# Mutating a minibinder against an Mth938-like domain-containing protein

The starting design is a 79-residue minibinder that lays its strands against the target, an Mth938-like domain-containing protein.

Target sequence: MVVDGRRYTSDLIIRPDGVLDGWWRKEGHRLHLEDLDKALEAEPEVLVVGTGYAGLMKVPKDVREALSARGIEVVVESTRKAWRTYNRLVEEGRRVVAAFHLTC

Starting binder: QFELSEDEEPESIAAIKDAKGNYQYLIIFSSKGGKYLLFETEKEFKAFLKKNNLEAVFKATRKDKNGNTLFVGDVSRKQ

This is the structural model for those sequences.
């Protein structure tokens, strides 16, 4: 039998109902609120944003404030740290969505 | 066919069972480049683990109001 997992380096969103691979963002180094439509559809209590393994994606203040105004707690970390935070929040029983930039 | 290189170290896994019973398995690697593998069947996921001598341990589970179940945990090489 041939086993074929799809290998990706694209960005991704992890929602309670599925993984959205190939997450397209408007700008490679800067997160825009419109990039998050699919994440916000899942109605997260907490949104964990991974800024890349080198941590180079920026999450501007206006984006953070817009999320806070919607009652969403936002965690912004480099993506490896963001994975650990995501796992911990799931273990604590929180409704968490991840939005991860994976490369630099 | 899907063999891990020496510097591709698996670290984390998430699995999602949606309300219709379909699965997705996401393996994240600690290595460079932020790579991941996504499997859309349990059969392919388990075959990958066996071929690469890997073990997955799910440490937390969360079911949401819509019937979706999220599993998170670790994946590591067996000795």
């Amino acid at each position: 039998m041939v086993v074929d997992g799809r290998r990706y380096t694209s960005d991704l969103i992890i929602r309670p109902d599925g993984v959205l691979d190939g997450w397209w963002r408007k700008e490679g180094h800067r997160l825009h609120l419109e990039d998050l439509d699919k994440a916000l559809e899942a109605e997260p209590e907490v949104l964990v944003v991974g800024t890349g393994y080198a941590g180079l994606m920026k999450v501007p203040k206006d984006v953070r404030e817009a999320l806070s105004a919607r009652g969403i707690e936002v965690v912004v970390e480099s993506t490896r740290k963001a994975w650990r935070t995501y796992n911990r929040l799931v273990e604590e029983g929180r409704r968490v969505v991840a939005a991860f930039h994976l490369t630099c | 066919q899907f063999e891990l290189s020496e510097d591709e170290e698996p670290e984390s896994i998430a699995a999602i069972k949606d309300a219709k019973g379909n699965y997705q398995y996401l393996i994240i690697f600690s290595s460079k480049g932020g790579k991941y593998l996504l499997f859309e069947t349990e059969k392919e996921f388990k075959a990958f683990l066996k071929k690469n001598n890997l073990e997955a341990v799910f440490k937390a589970t969360r079911k949401d109001k819509n019937g979706n179940t999220l599993f998170v945990g670790d994946v590591s090489r067996k000795q």

The binder's third strand makes backbone hydrogen bonds with a target loop at Arg6 and Tyr8. Its second strand covers the target's Leu12, Ile14 and Trp83, while its fourth and fifth reach the end of a target helix around Val90.

Every structure and binding effect described here is computed, not measured. Each step mutates the template, meaning the best design so far. Mutated residues always belong to the binder, and the partners they touch belong to the target.

## Step 1: tyrosine 36 to histidine, glutamate 44 to arginine, asparagine 68 to glutamate

Tyr36, on the third strand, nestles among Tyr8, Leu12, Asp21 and Leu102 and hydrogen-bonds to Ser10. Glu44 touches Val3, and Asn68 meets Pro16 and Asp17. The trio is predicted to be very harmful, leaving no reliable pose. Reduced packing at 36 or repulsion from Asp17 could contribute.

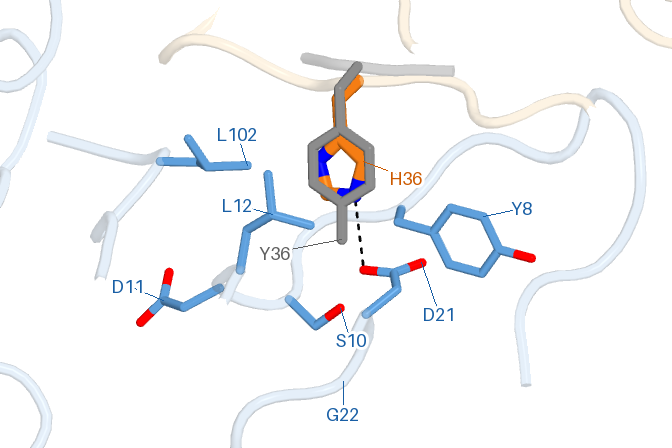
Tyrosine 36 to histidine, with the old side chain gray, the new one orange, and target residues including Tyr8, Ser10 and Leu12 blue. These views use one predicted model apiece and draw its polar contacts as dashes; some don't hold up in repeat predictions, and the text doesn't count them.

## Step 2: glycine 33 to alanine, leucine 38 to serine

Gly33, in a loop, grazes Leu102 and Thr103. Leu38 pairs its backbone with Arg6 and rests against Tyr8, Val19 and Asp21. The modelled interface deteriorates sharply, and the binder's placement becomes uncertain. Serine may be too small and polar to replace leucine.

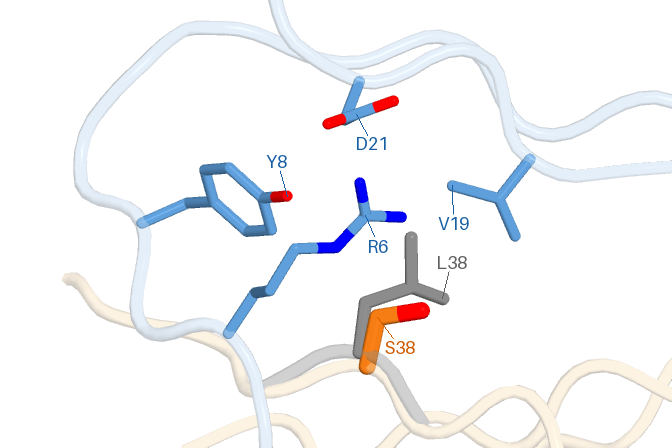
Leucine 38 to serine, overlaid on the template's pose near target Arg6, Tyr8, Val19 and Asp21.

## Step 3: asparagine 22 to glutamate

Asn22 sits on the second strand with no lasting target contact. This mutation is predicted to be very harmful. No dependable pose emerges, and the contacts do not explain why.

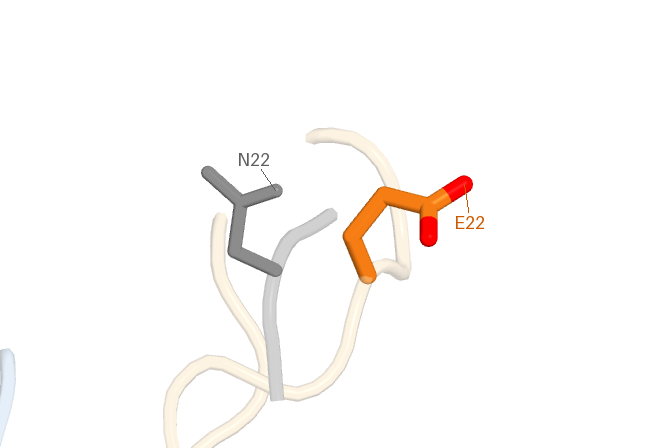
Asparagine 22 to glutamate on the template's pose, with no target residue close enough to draw.

## Step 4: leucine 26 to methionine, phenylalanine 29 to arginine, glutamate 40 to glutamine

Leu26 covers Leu12, Ile14 and Trp83, Phe29's backbone hydrogen-bonds to Tyr53, and Glu40 forms a salt bridge with Arg6. With all three replaced, the modelled interface deteriorates badly and has no clear arrangement. Removing an acid and adding an arginine may suit this arginine-rich surface poorly.

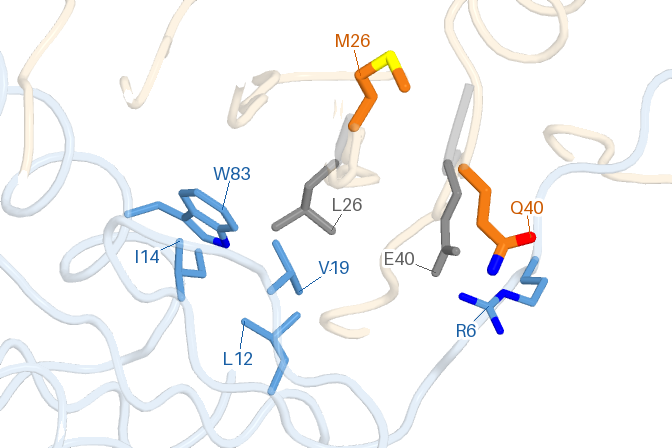
Glutamate 40 to glutamine and leucine 26 to methionine on the template's pose, near target Arg6, Leu12, Ile14 and Trp83.

## Step 5: glutamine 1 to tyrosine, isoleucine 16 to histidine, glycine 34 to isoleucine

Gln1 brushes Val2 and Val3, Ile16 lies on Asp17 and Gly18, and Gly34 skims Tyr8, Tyr53 and Leu102. The combination is predicted to be harmful. His16 hydrogen-bonds to Arg15's backbone, Ile34 reaches Thr79 and Leu102, and Tyr1 finds no steady partner. Losses elsewhere, including the salt bridge from binder Glu11 to target Arg80, may outweigh the gains.

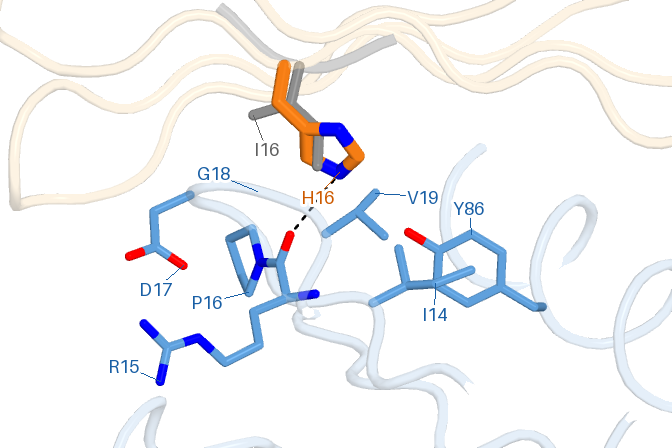
Isoleucine 16 to histidine beside target Arg15, Pro16, Asp17 and Gly18.

## Step 6: isoleucine 28 to valine, glutamate 44 to aspartate

Ile28, on the second strand, leans on Trp83, and Glu44, in the helix, on Val3. With both shortened, the modelled interface deteriorates. Val28 still meets Trp83, but Asp44 hardly reaches the target, and binder Phe29 loses its hydrogen bond to Tyr53. A looser fit is a plausible cause.

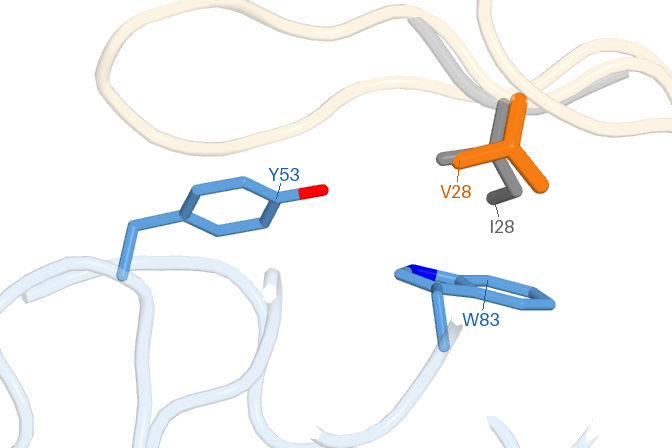
Isoleucine 28 to valine near target Tyr53 and Trp83.

## Step 7: lysine 35 to phenylalanine, aspartate 64 to leucine

Lys35 touches Thr9 and sits near Arg7, another positive charge. Asp64 makes a salt bridge with Arg95. The pair is predicted to be harmless but brings no gain, so the template stays. Phe35 rests on Arg7 and Leu64 on Pro16. Relieving a repulsion may roughly offset losing an attraction.

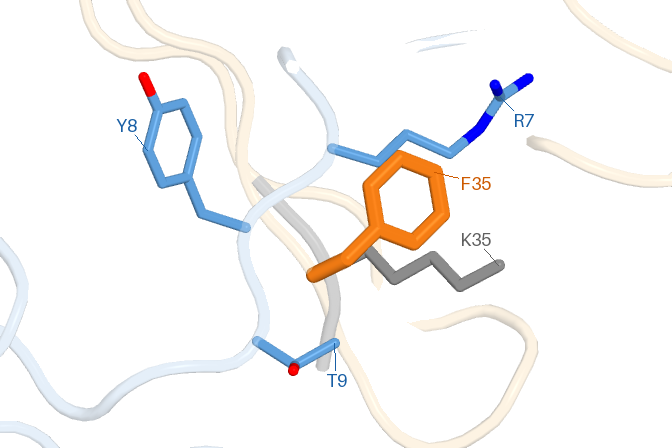
Lysine 35 to phenylalanine alongside target Arg7, Tyr8 and Thr9.

## Step 8: tyrosine 36 to phenylalanine

This removes only the hydroxyl from Tyr36, the residue that hydrogen-bonds to Ser10. The mutation is predicted to be harmful. The ring still contacts Leu12, Asp21 and Leu102, but the bonds to Ser10 disappear, as does the strand's backbone pairing with Tyr8 and Arg6. The hydroxyl probably helps align strand and loop.

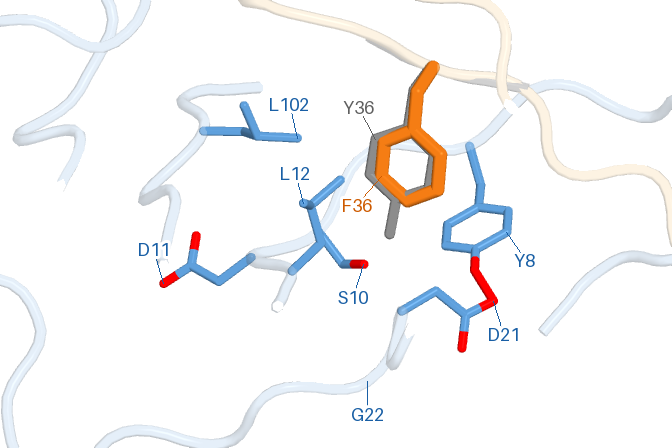
Tyrosine 36 to phenylalanine among target Tyr8, Ser10, Leu12, Asp21 and Leu102.

## Step 9: leucine 70 to glutamine

Leu70, on the fifth strand, touches Val90. The modelled interface improves, and this variant becomes the template. Gln70 keeps that contact, adds Pro16, and hydrogen-bonds to Tyr86 and the backbone of Val96. Its amide appears to satisfy polar groups that leucine cannot.

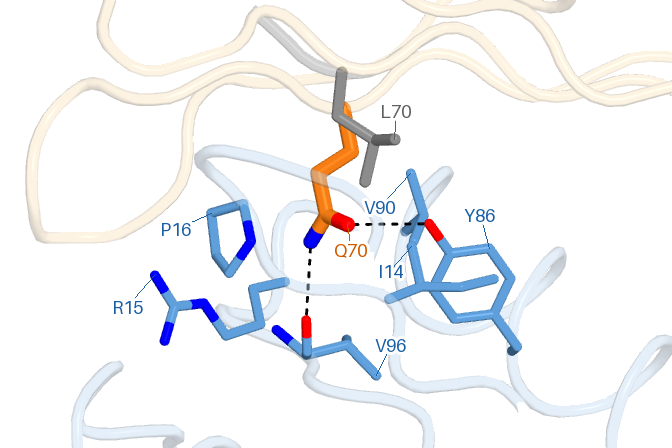
Leucine 70 to glutamine among target Pro16, Tyr86, Val90 and Val96.

## Step 10: serine 12 to asparagine

Ser12, on the first strand, just reaches Asn87. The swap is predicted to be very harmful, and the binder cannot be placed reliably. So light a contact offers little explanation.

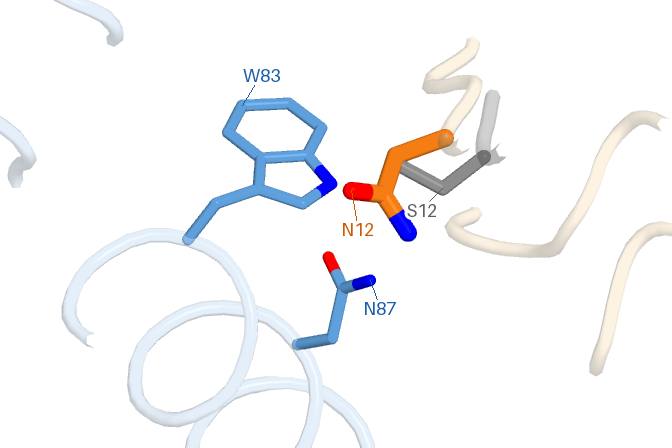
Serine 12 to asparagine near target Trp83 and Asn87.

## Step 11: valine 72 to isoleucine

Val72, on the fifth strand, fits against the target helix at Tyr86, Asn87 and Val90. The modelled interface deteriorates greatly. Ile72 retains Asn87 and Val90, but both it and binder Gln70 stop packing against Tyr86. The extra carbon may push the strand away.

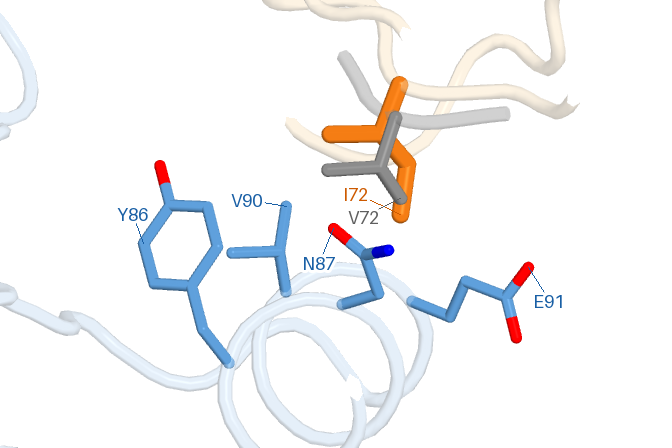
Valine 72 to isoleucine against target Tyr86, Asn87 and Val90.

## Step 12: isoleucine 28 to glutamate, alanine 47 to glycine

Ile28 contacts Trp83, while Ala47 has no steady partner in this template. Together the mutations are predicted to be very harmful, with no trustworthy pose. Burying a charge beside tryptophan is likely costly, and glycine may also weaken the binder's helix.

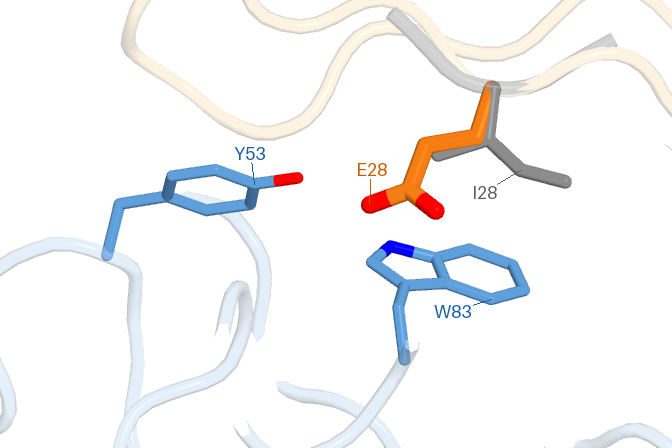
Isoleucine 28 to glutamate on the template's pose, near target Tyr53 and Trp83.

## Step 13: glycine 73 to lysine

Gly73 lies on the fifth strand without a consistent target contact. Here the modelled interface deteriorates severely, and the pose is unresolved. Contacts give no reason, though there may be no room for a long side chain.

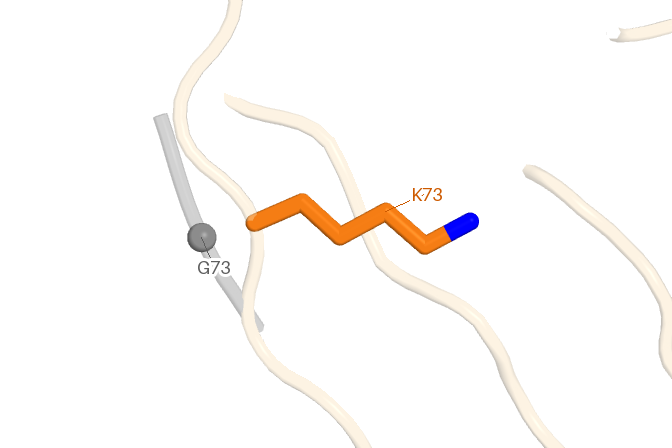
Glycine 73 to lysine, with no target residue near enough to show.

## Step 14: lysine 17 to tryptophan, arginine 62 to valine

Lys17 lightly touches Pro16 through Gly18, and Arg62 skirts Val90 through Gly93. This pair is predicted to be very harmful and yields no convincing placement. Valine cannot offer the side-chain hydrogen bonds that arginine can, but the bulky tryptophan could equally be responsible.

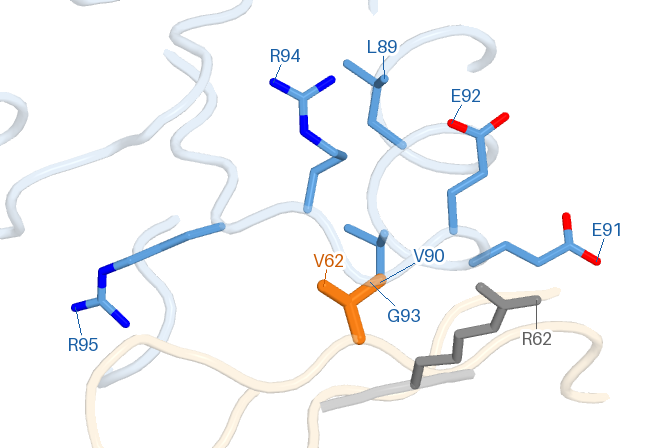
Arginine 62 to valine on the template's pose, beside target Leu89 through Arg95.

## Step 15: alanine 14 to glycine, leucine 37 to valine

Ala14 grazes Tyr86, and Leu37 lies along Arg7. The modelled interface deteriorates by a wide margin. Val37 touches Gly5, Arg6 and Arg7, but Gly14 has no stable contact, and binder Glu11 loses its salt bridge to Arg84. Glycine may make the first strand too flexible.

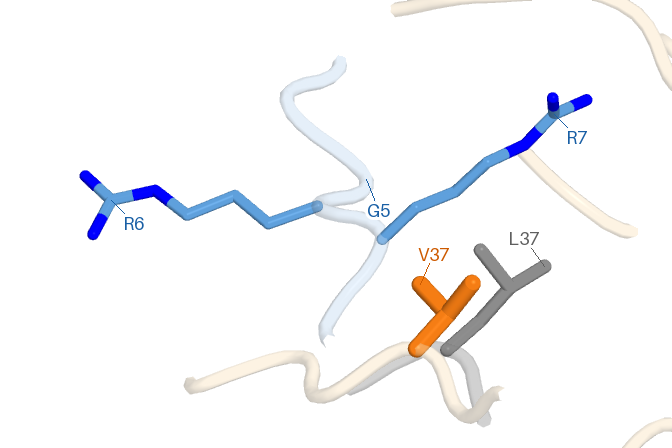
Leucine 37 to valine along target Gly5, Arg6 and Arg7.

## Step 16: serine 12 to asparagine, alanine 14 to leucine, glycine 34 to leucine

All three make only glancing contacts: Ser12 with Asn87, Ala14 with Tyr86, and Gly34 with Tyr53 and Leu102. The set is predicted to be helpful and joins Gln70 in the template.

Asn12 meets Trp83 and hydrogen-bonds to Asn87, Leu14 covers Ile14 and Tyr86, and Leu34 settles among Tyr53, Thr79, Arg80 and Leu102. Filling spare space probably helps, though no single mutation can take the credit. Asn12 alone is predicted to be very harmful in step 10, so context matters.

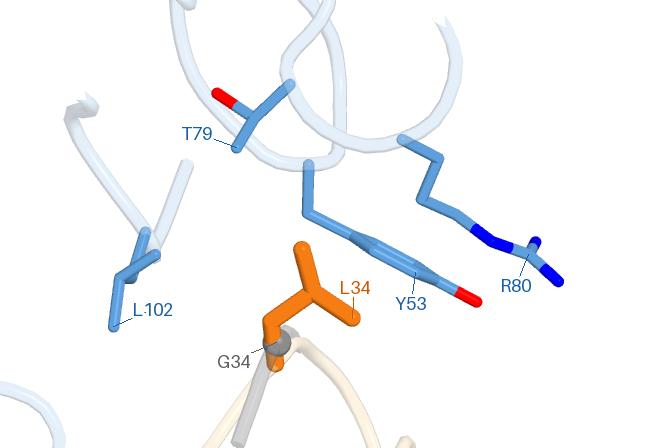
Glycine 34 to leucine among target Tyr53, Thr79, Arg80 and Leu102.

## Step 17: leucine 38 to alanine

In this template, Leu38 only brushes Asp21. Trimming it is predicted to be very harmful, leaving the pose in doubt. That faint contact cannot account for the result, but together with step 2 the outcome suggests that leucine's bulk supports the third strand.

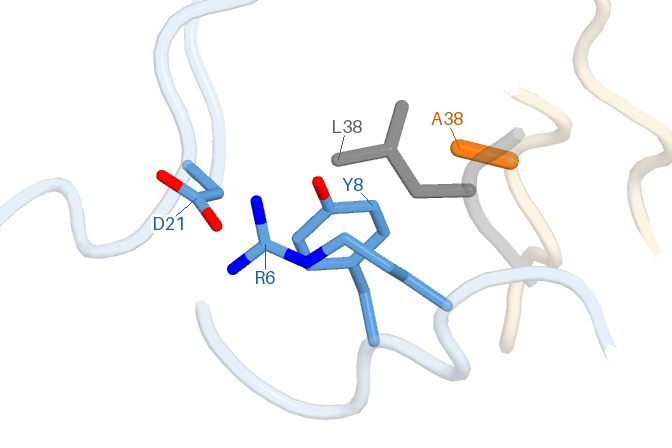
Leucine 38 to alanine near target Arg6, Tyr8 and Asp21.

## Step 18: phenylalanine 2 to methionine, glycine 33 to proline

Both sit in loops, Phe2 skimming Val3, Gly5 and Arg7, and Gly33 skimming Tyr53. The modelled interface deteriorates steeply. The replacements also touch only lightly, and binder Leu34 loses Tyr53. Proline may distort the approach to the third strand, although its effect is not isolated.

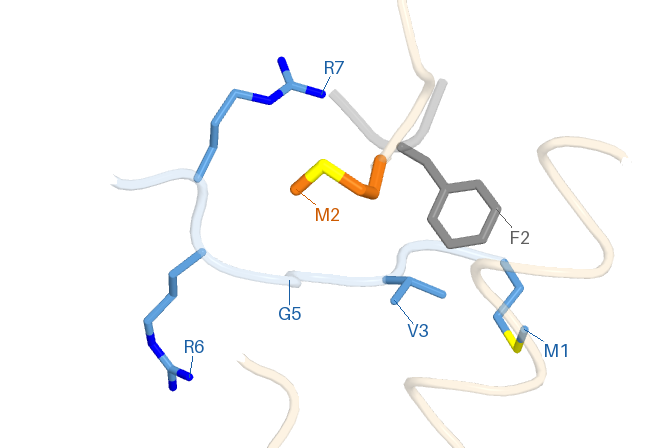
Phenylalanine 2 to methionine near target Val3, Gly5, Arg6 and Arg7.

## Step 19: leucine 14 to valine, isoleucine 28 to methionine

The binder's Leu14 rests on the target's Ile14 and Tyr86, and its Ile28 on Trp83. The modelled interface improves, and both mutations are kept. Val14 contacts Trp83 and Tyr86, Met28 stays on Trp83, and binder Leu26 gains Leu12 and Ile14. Binder Asn12 gives up its hydrogen bond to Asn87, so better hydrophobic packing seems the likely reason.

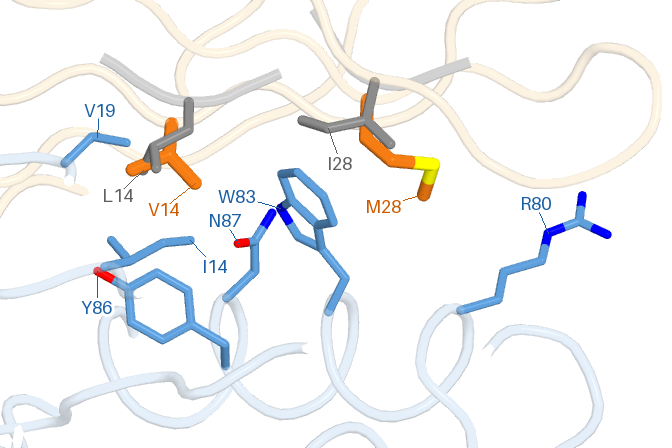
Leucine 14 to valine and isoleucine 28 to methionine around target Ile14, Trp83 and Tyr86.

## The resulting design

The best design is the one from step 19, predicted to be far better than the start. It carries serine 12 to asparagine, alanine 14 to valine, isoleucine 28 to methionine, glycine 34 to leucine and leucine 70 to glutamine, and its interface is modelled with confidence.

Final binder: QFELSEDEEPENIVAIKDAKGNYQYLIMFSSKGLKYLLFETEKEFKAFLKKNNLEAVFKATRKDKNGNTQFVGDVSRKQ

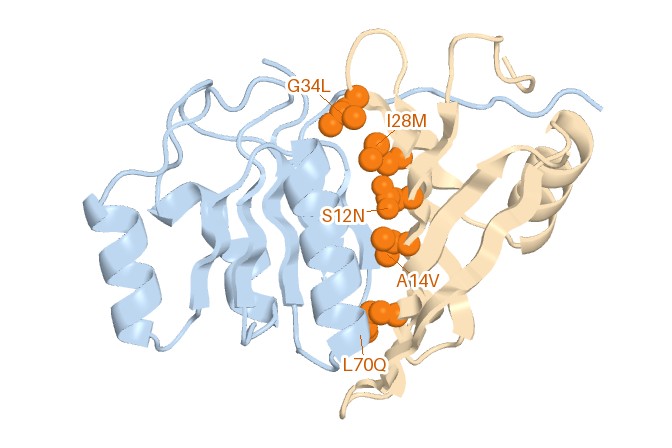
The whole final complex, with the target pale blue, the binder pale orange and side chains that differ from the start as orange spheres.

## What this target wants from a binder

The predictions favor hydrophobic cover over the target's Trp83, Tyr86, Leu12 and Ile14, supplied by binder Val14, Leu26 and Met28, with Asn12 at the edge. Nearby, binder Leu34 fills the space by target Tyr53 and Leu102. These mutations arrive in groups, so the evidence supports them as combinations.

Polar groups are favored where they have specific partners. Binder position 36 prefers tyrosine, which hydrogen-bonds to target Ser10. Position 70 prefers glutamine, which in the final model bonds to the backbone of target Pro16. The binder's acidic Glu8, Glu11 and Asp64 pair with the target's Arg7, Arg80 and Arg95, though the last pairing appears replaceable.

The predictions argue against shrinking binder Leu38, enlarging Val72 to isoleucine, and placing glutamate at 22 or lysine at 73. More tentatively, since the mutations are not isolated, they disfavor a charge at 28, new glycines at 14 or 47, and replacing Gly33. A residue that hardly contacts the target is not necessarily free to change.